# Mutating a minibinder against the Botryosphaeriaceae secreted protein Nis1

The target was the secreted protein Nis1 from Botryosphaeriaceae.

Target sequence: MQFSTAVVASLLSISSMAAARITGITLPKQVATGSNFTAIVNTLPSIDIQSTADVSIAFGAAPAEYAIAKTLGTHLLAQKALGPELSNIQTNISVPLTVPADFQKGEAVITAALFSLSGSRYSGILDYFNVTITVADVTDASEFVSTSDAITVY

Starting minibinder: DNIEPFQKGLTEEEKEMFKLIVLEAKKMSGENSIKFVAHLYRAGDISAKSGLGLIEYLKDKNKGSPFLVKLAEELKEEIKKLAAIEAKNQ

Predicted starting complex, target first:
């Protein structure tokens, strides 16, 4: 979510650079069981009124029939500290993931949970980014799918 | 959509911010919109007066849901409590 208007009146210093914010994730359309693949954490320039500090992002997977909103699913795939080095950067962030060899084939929901701190009082935000991919015998990375919906929990 | 009754006592800058927050809140579920305003207050982005006015507006918009009315009242009380602590420390 973006929030813009008082940003002009509340700009803190002329030394502030354009900020970037994590907006979603991008994954290959189809991945093989037991395979390694890369999730891309997407960033876009932002002029939000809220300064944010990204703390961590975690990835999980569930077969689509077991996916529940605001949960990471049946398998935890990765946990990554972001910290100051990977917070508010304008480049996308790569996160290596592995599909468990015994993961159920078919449609799967991959969920990323982003924990961020916002504003002068460091108010916590959770963003859940969901993407549906296919888990199969063979990887097909000729197409990519990106987050179509995100849930922000305040 | 009449936001003016909920802007009593706000500065002109706060009234402009109020409008933009309402536009963003309309993109959310009723529950998330109320929590979003509480977040803006906790983050230090809006005053207690603005936060209370915004939650009152959202309570009115969602008055058909007892759950959302209760949530709005709980978060208003939280803002009032925090604002009272801040006032004592001034």
């Amino acid at each position: 979510m973006q929030f813009s208007t008082a940003v002009v009146a509340s700009l803190l210093s002329i030394s502030s650079m354009a900020a970037a914010r994590i907006t979603g994730i991008t994954l290959p359309k189809q991945v093989a069981t037991g395979s390694n693949f890369t999730a891309i954490v997407n960033t876009l320039p932002s002029i939000d009124i809220q300064s944010t500090a990204d703390v961590s992002i975690a990835f999980g997977a569930a077969p689509a029939e077991y996916a529940i909103a605001k949960t990471l699913g049946t398998h935890l795939l990765a946990q990554k500290a972001l910290g100051p080095e990977l917070s508010n950067i304008q480049t996308n962030i790569s996160v290596p993931l592995t599909v468990p060899a015994d993961f159920q084939k078919g449609e799967a929901v991959i969920t990323a949970a982003l924990f961020s701190l916002s504003g002068s009082r460091y108010s916590g935000i959770l963003d859940y980014f969901n993407v549906t991919i296919t888990v199969a015998d063979v990887t097909d990375a000729s197409e990519f799918v990106s987050t179509s919906d995100a849930i922000t929990v305040y | 959509d009449n936001i003016e009754p909920f802007q009593k006592g706000l500065t002109e800058e706060e009234k402009e911010m109020f409008k933009l927050i309402v536009l963003e809140a309309k993109k959310m579920s009723g529950e998330n919109s109320i929590k979003f305003v509480a977040h803006l207050y906790r983050a230090g982005d809006i005053s207690a007066k603005s936060g209370l006015g915004l939650i009152e507006y959202l309570k009115d918009k969602n008055k058909g849901s007892p759950f959302l009315v209760k949530l709005a009242e709980e978060l208003k009380e939280e803002i009032k409590k925090l604002a009272a602590i801040e006032a004592k420390n001034q």

All structures and binding outcomes here were computed, and none was measured in the lab.

## Helix 1 and the loop after it

Round 1 combined L20R, I21T, M28Q and K88A, and for this variant predicted binding improved. The binder's loop residue M28 had only grazed target Y154, whereas Q28 lay against it and formed a hydrogen bond, plausibly because an amide suits a tyrosine better than a thioether does. In helix 1, L20 had brushed target F3, while R20 and T21 lightly touched target I49. Position 88 in helix 4 made no lasting contact either way. The pose also shifted, so no single mutation could take the credit. This design became the current lead.

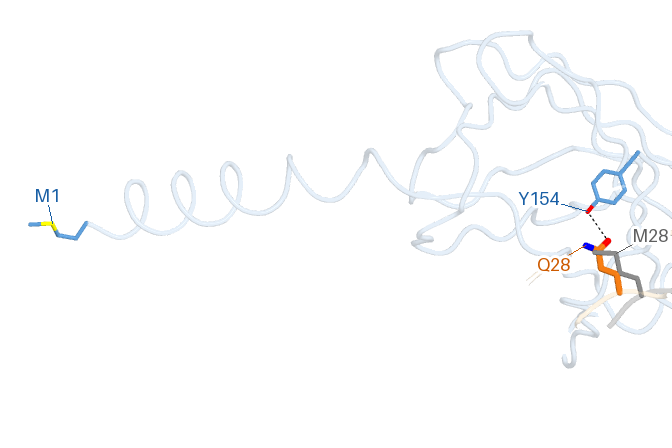
M28Q beside target M1 and Y154, with the old side chain gray, the new one orange and target residues blue. Here and below, any dashes link polar atoms that lie close in one sampled model; the description keeps to bonds found in a majority of the models.

## Helix 2 and its neighbors

Round 2 tried N32H with Y41L, which gave what was probably a far worse binder. In the lead, N32 on helix 2 hydrogen-bonded to the backbone of target T152 and rested against target Y154, while Y41 only skimmed target R121. The variant could not be placed reliably. A histidine ring may not fit where the compact amide did, though Y41L could also have been responsible.

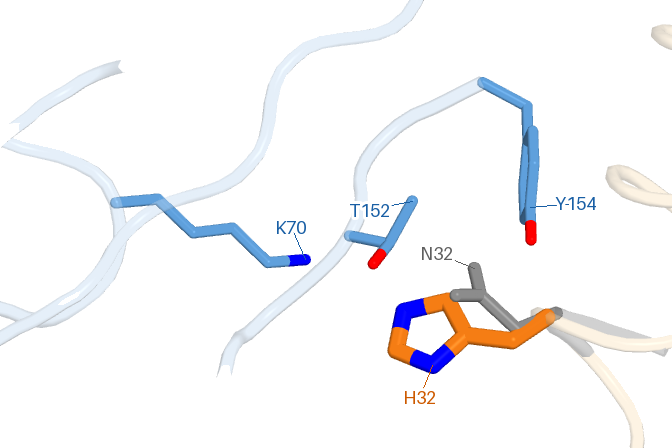
N32H laid onto the earlier pose, near target K70, T152 and Y154.

In round 3, the Q28E and A43L variant was predicted to bind far less tightly than the current lead. No trustworthy pose emerged. Q28E put a charge on the side chain that had bonded to target Y154. A43, in helix 2, had formed main-chain hydrogen bonds with target S120 and R121, and such a close approach probably leaves little room for leucine.

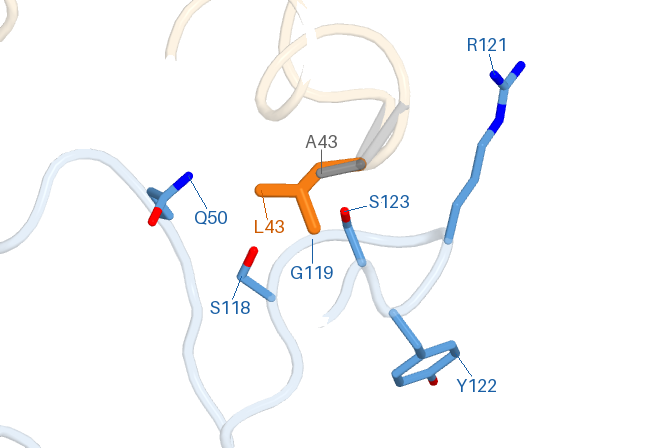
A43L laid onto the earlier pose, among target Q50, S118, G119 and R121 to S123.

With N32S and D45N engineered in for round 4, the binder was expected to be a looser partner. S32 lost the hydrogen bond to target T152 and kept only a faint contact with target Y154, suggesting that serine was too short. In the loop after helix 2, D45 had grazed target Q50 and G119, and N45 grazed only G119.

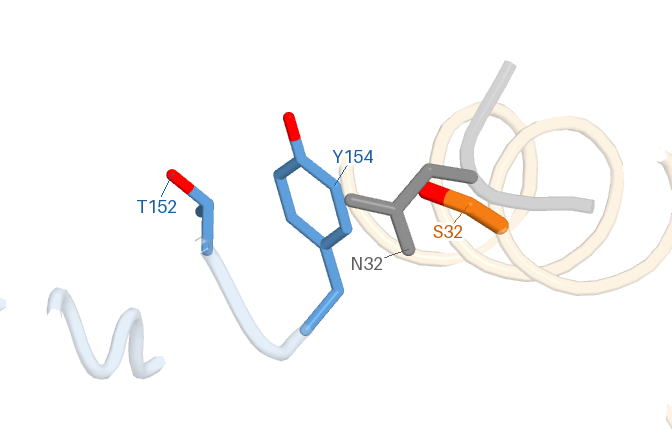
N32S with target T152 and Y154.

When the binder took on L40A and R42D in round 5, the result was a large predicted loss of binding. Both sit in helix 2, where L40 had leaned on target Q50 and R42 had brushed target R121, S123 and Y154. Trimming the leucine presumably removed useful packing, but with no dependable pose its effect could not be separated from the charge reversal.

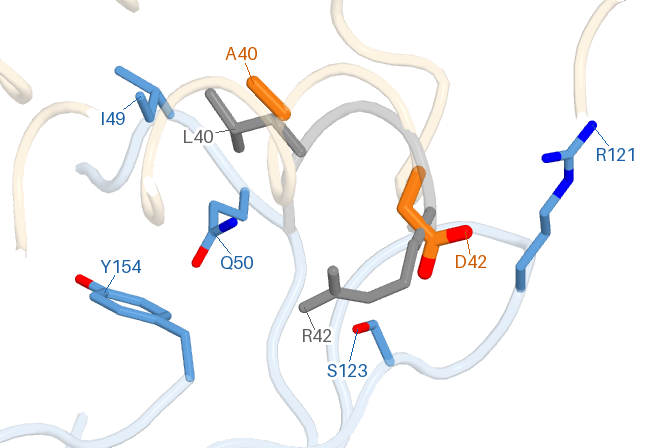
R42D and L40A laid onto the earlier pose, near target I49, Q50, R121, S123 and Y154.

For round 6's H39Q and R42W variant, binding probably stayed about the same. H39 in helix 2 had hydrogen-bonded to target Q50 and S123 while nestling against target S123, I125 and Y154. Q39 kept that packing and the Q50 bond, and bonded to target S118 in place of S123. Glutamine has similar reach and also donates and accepts hydrogen bonds, which may explain the tolerance. W42 merely grazed target R121. The lead stayed unchanged.

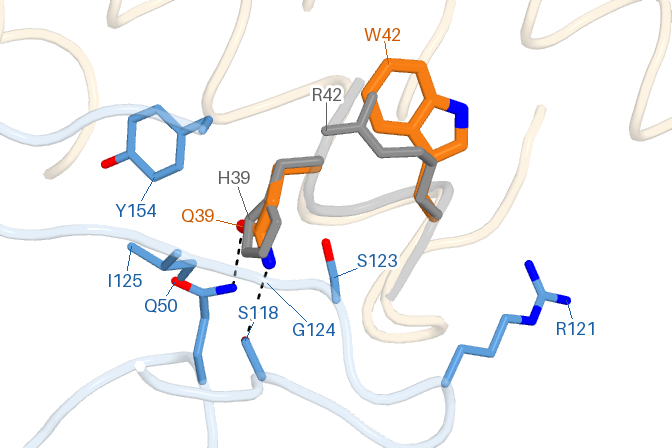
H39Q and R42W with target Q50, S118, R121, S123 to I125 and Y154.

## The helix 1 side and the loop at position 45

Round 7 paired R20F with Q28I, probably making a worse binder. F20 gave up arginine's light touch on target I49, and I28 lost the hydrogen bond and packing with target Y154. Neither made a steady target contact, so extra hydrophobicity apparently bought nothing here.

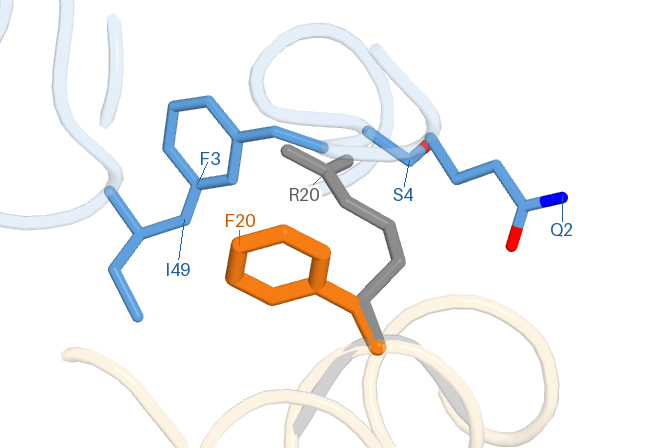
R20F with the old binder laid onto the new pose, near target Q2, F3, S4 and I49.

The round 8 variant, M17I with A38N, was modelled as binding far less tightly than the lead, and it had no reliable pose. M17 in helix 1 had only brushed target I49, and A38 in helix 2 had no steady contact, so the contacts did not explain the drop. Both replacements favor helices less, which might have disturbed the binder itself.

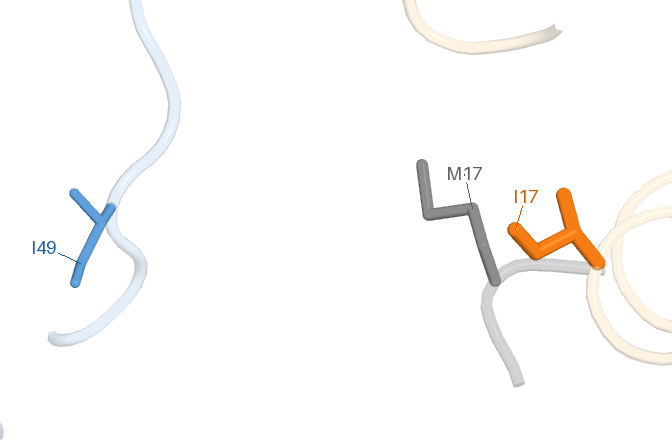
M17I beside target I49.

Once K19E and D45T were introduced in round 9, the binder was predicted to be a tighter partner. Position 19 in helix 1 stayed clear of the target. T45 lightly touched target I49 and G119, where D45 had touched Q50 and G119. Nearby, the binder's R42 gained a backbone hydrogen bond to target R121, and A43 settled against target S118. A small uncharged residue may have let the end of helix 2 seat better, although K19E could have contributed. The pair was carried forward as the current lead.

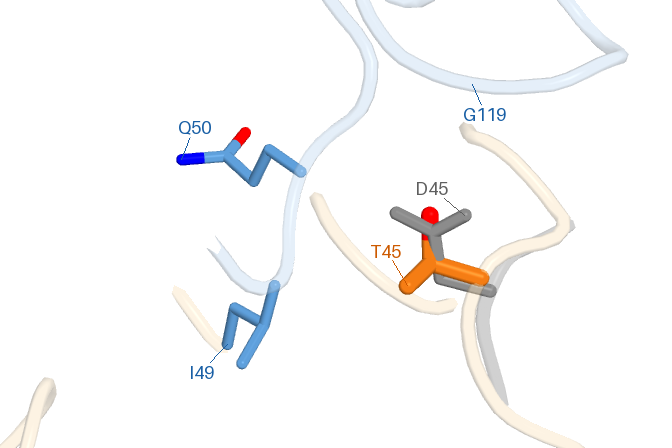
D45T with target I49, Q50 and G119.

## Helix 4 and the target loop around R121

Adding L75K and E86D in round 10 brought a predicted improvement in binding. Both lie in helix 4. Position 75 made no steady target contact before or after, and the shorter D86 kept the salt bridge that E86 had made with target R121. Elsewhere, the binder's T21 came to rest against target I49. That hinted at a subtle reseating, but the contacts did not show which mutation caused it. This became the current lead.

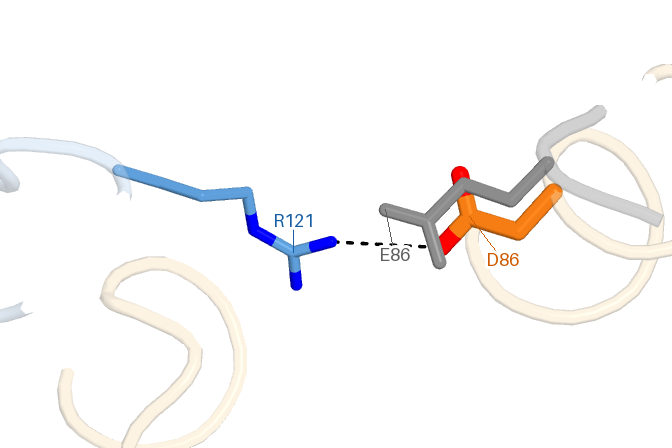
E86D beside target R121.

For the H39N and G44D variant of round 11, binding probably deteriorated. N39 kept the hydrogen bond to target S123 and contact with target Y154, but lost the Q50 bond and the packing against S123 and I125. Asparagine seemed too short for a site that had accepted glutamine. Loop residue G44 had only skimmed target S120 and R121, whereas D44 hydrogen-bonded to S120 and formed a salt bridge with R121. The binder's F36 also gained contact with target Q50 and R42 bonded to target S123, but Y41 lost its backbone bond to R121. The new polar contacts evidently did not cover the losses.

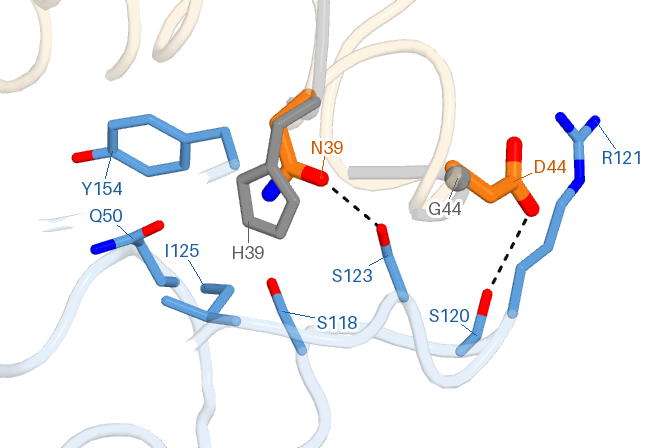
H39N and G44D with target Q50, S118, S120, R121, S123, I125 and Y154.

Round 12 tested E24T with D86E, probably a change for the worse. E24 in helix 1 had lain against target I49, presumably through its methylene groups, while the shorter T24 hardly reached it. The binder's T21 lost its packing there too. E86 still formed the salt bridge with target R121, so thinner coverage of I49 was the visible difference, though the reversion at 86 may have played a part.

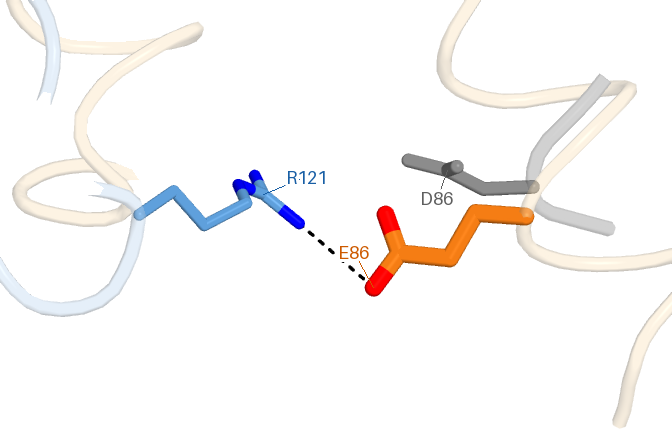
D86E beside target R121.

## Between target I49 and the S118 to S123 turn

Round 13 combined R20L, S29D, A43S and S50L, and this variant was expected to bind far less tightly than the lead. R20 had lain against target I49. L20 contacted I49 plus target F3 and L11, and the binder's L23 also reached F3. S43 kept the main-chain bonds to target S120 and R121 but lost alanine's fit against S118. Binder positions 29 (loop) and 50 (helix 3) stayed off the target. H39 gained a bond to target S118, but T21 came away from target I49, L40 from target Q50, and Y41 lost its backbone bond to target R121. Contact near the target's N-terminus seemed a poor substitute.

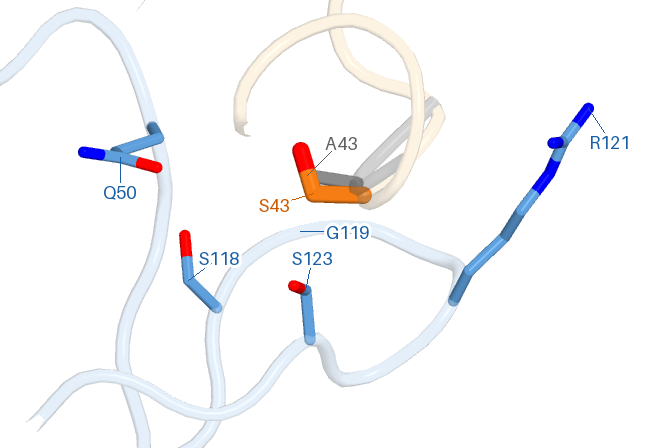
A43S with the old binder laid onto the new pose, among target Q50, S118, G119, R121 and S123.

With K35G and T45D built in for round 14, the target was predicted to find the binder a far looser partner. K35 in helix 2 had lain along target Y154, which glycine scarcely touched, and glycine also tends to destabilize helices. D45 traded threonine's light contacts for packing and a hydrogen bond with target Q50, and the binder's R42 bonded to target S123. However, the pose shifted, and M17, R20 and T21 all lost their packing against target I49, which probably outweighed those gains.

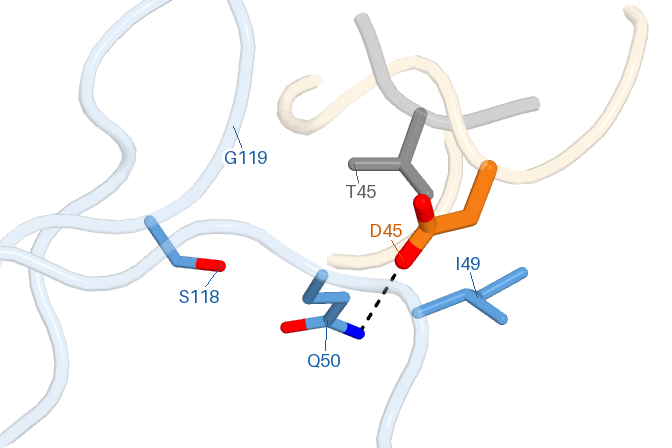
T45D with target I49, Q50, S118 and G119.

Taking on K35F and G44Y in round 15 led to a large computed loss of binding, with no credible pose. The aromatic rings replaced a flexible lysine against target Y154 and a glycine beside target S120 and R121. Either could have crowded the interface, and the binder's loop may have needed glycine's backbone freedom.

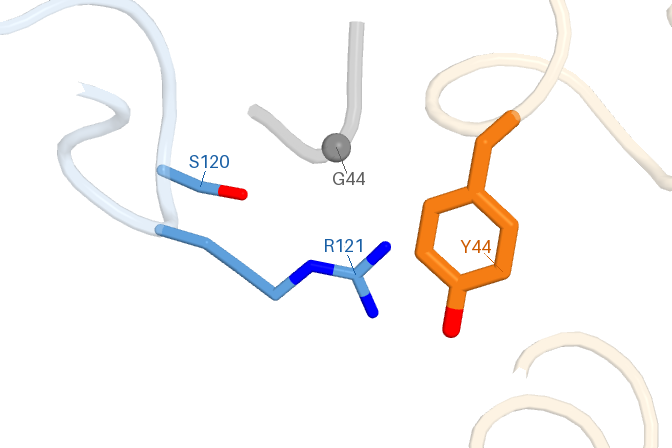
G44Y laid onto the earlier pose, beside target S120 and R121.

For round 16's variant, carrying R20Q, Y41E, R42E and T45N, binding probably deteriorated sharply. Q20 left target I49, and positions 41 and 42 lost their backbone bonds to target R121, with E42 bonding to target S123 instead. N45 lay against target Q50 and hydrogen-bonded to its backbone and to target S118. Elsewhere, the binder's F36, H39 and L82 gained contacts with target Q50, S118 and R121, respectively. Yet T21 lost its packing with target I49, Q28 its packing with target Y154, and H39 its bond to Q50. Here too, the new contacts seemed not to replace the old ones.

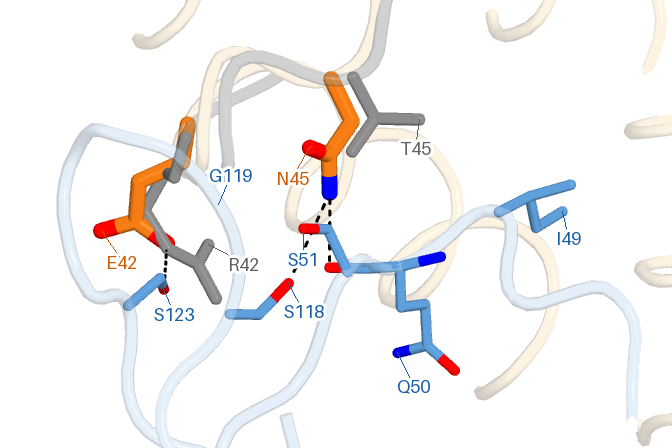
T45N and R42E with the old binder laid onto the new pose, near target I49 to S51, S118, G119 and S123.

Round 17 brought together R20E, H39R, Y41Q and A43P, probably giving a far worse binder. It could not be placed with any certainty. In the lead, these positions had engaged target I49, the site around S123, and the S120 to R121 loop. Arginine may have been too long at 39, and proline at 43 lacks the backbone NH that alanine offers, but neither was tested alone.

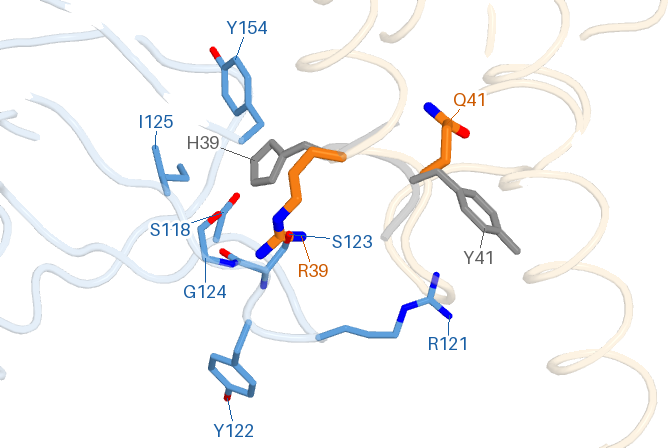
H39R and Y41Q laid onto the earlier pose, near target S118, R121 to I125 and Y154.

In round 18, the M17E, Q28M, A43V and T45A variant was predicted to bind far less tightly than the lead, again without a reliable pose. E17 put a charge where methionine had met target I49, and M28 gave up the amide that bonded to target Y154. V43 added branching beside target S118, while A45 trimmed a side chain that had lightly touched target I49, S118 and G119. Any of these could have contributed.

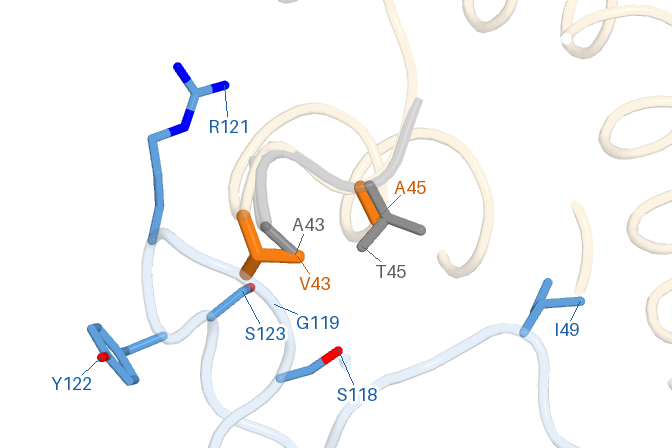
A43V and T45A laid onto the earlier pose, near target I49, S118, G119 and R121 to S123.

## The whole interface

The best design came from round 10 and carried K19E, L20R, I21T, M28Q, D45T, L75K, E86D and K88A. It was predicted to bind far better than the start, with a confidently modelled interface.

Final sequence: DNIEPFQKGLTEEEKEMFERTVLEAKKQSGENSIKFVAHLYRAGTISAKSGLGLIEYLKDKNKGSPFLVKLAEEKKEEIKKLAAIDAANQ

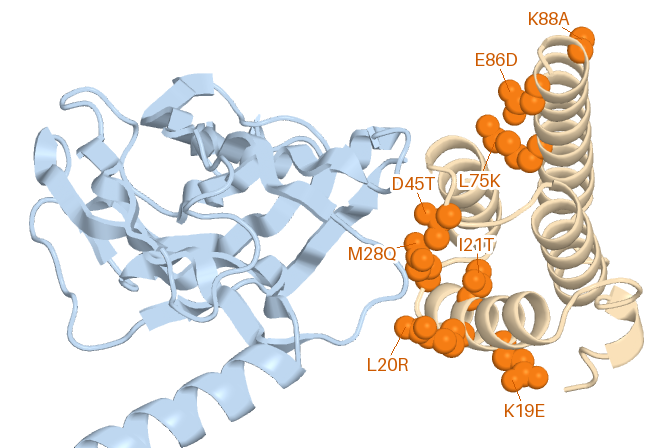
The final complex, with the target pale blue, the binder pale orange and side chains that differ from the start as orange spheres.

The predictions favored covering target I49 with the binder's M17, R20, T21, E24 and F36, which suggested that the carbon portions of polar side chains could serve as packing surface. Around target Y154, they favored glutamine at binder position 28, lysine at 35, F36, and asparagine at 32, which also reached the backbone of target T152. Binder position 39 suited a medium-length polar residue, histidine or glutamine, with L40 next door against target Q50.

At the target's S118 to R121 loop, the models favored main-chain hydrogen bonds from binder residues 41 to 43, with alanine at 43, glycine at 44, threonine at 45, and aspartate at 86 pairing with target R121.

They disfavored anything larger than alanine at binder position 43, acids at 42, shorter side chains at 24, 32, 35, 39 and 40, and new hydrogen bonds gained at the expense of packing against target I49. Since every round changed several residues at once, each of these preferences remained an inference.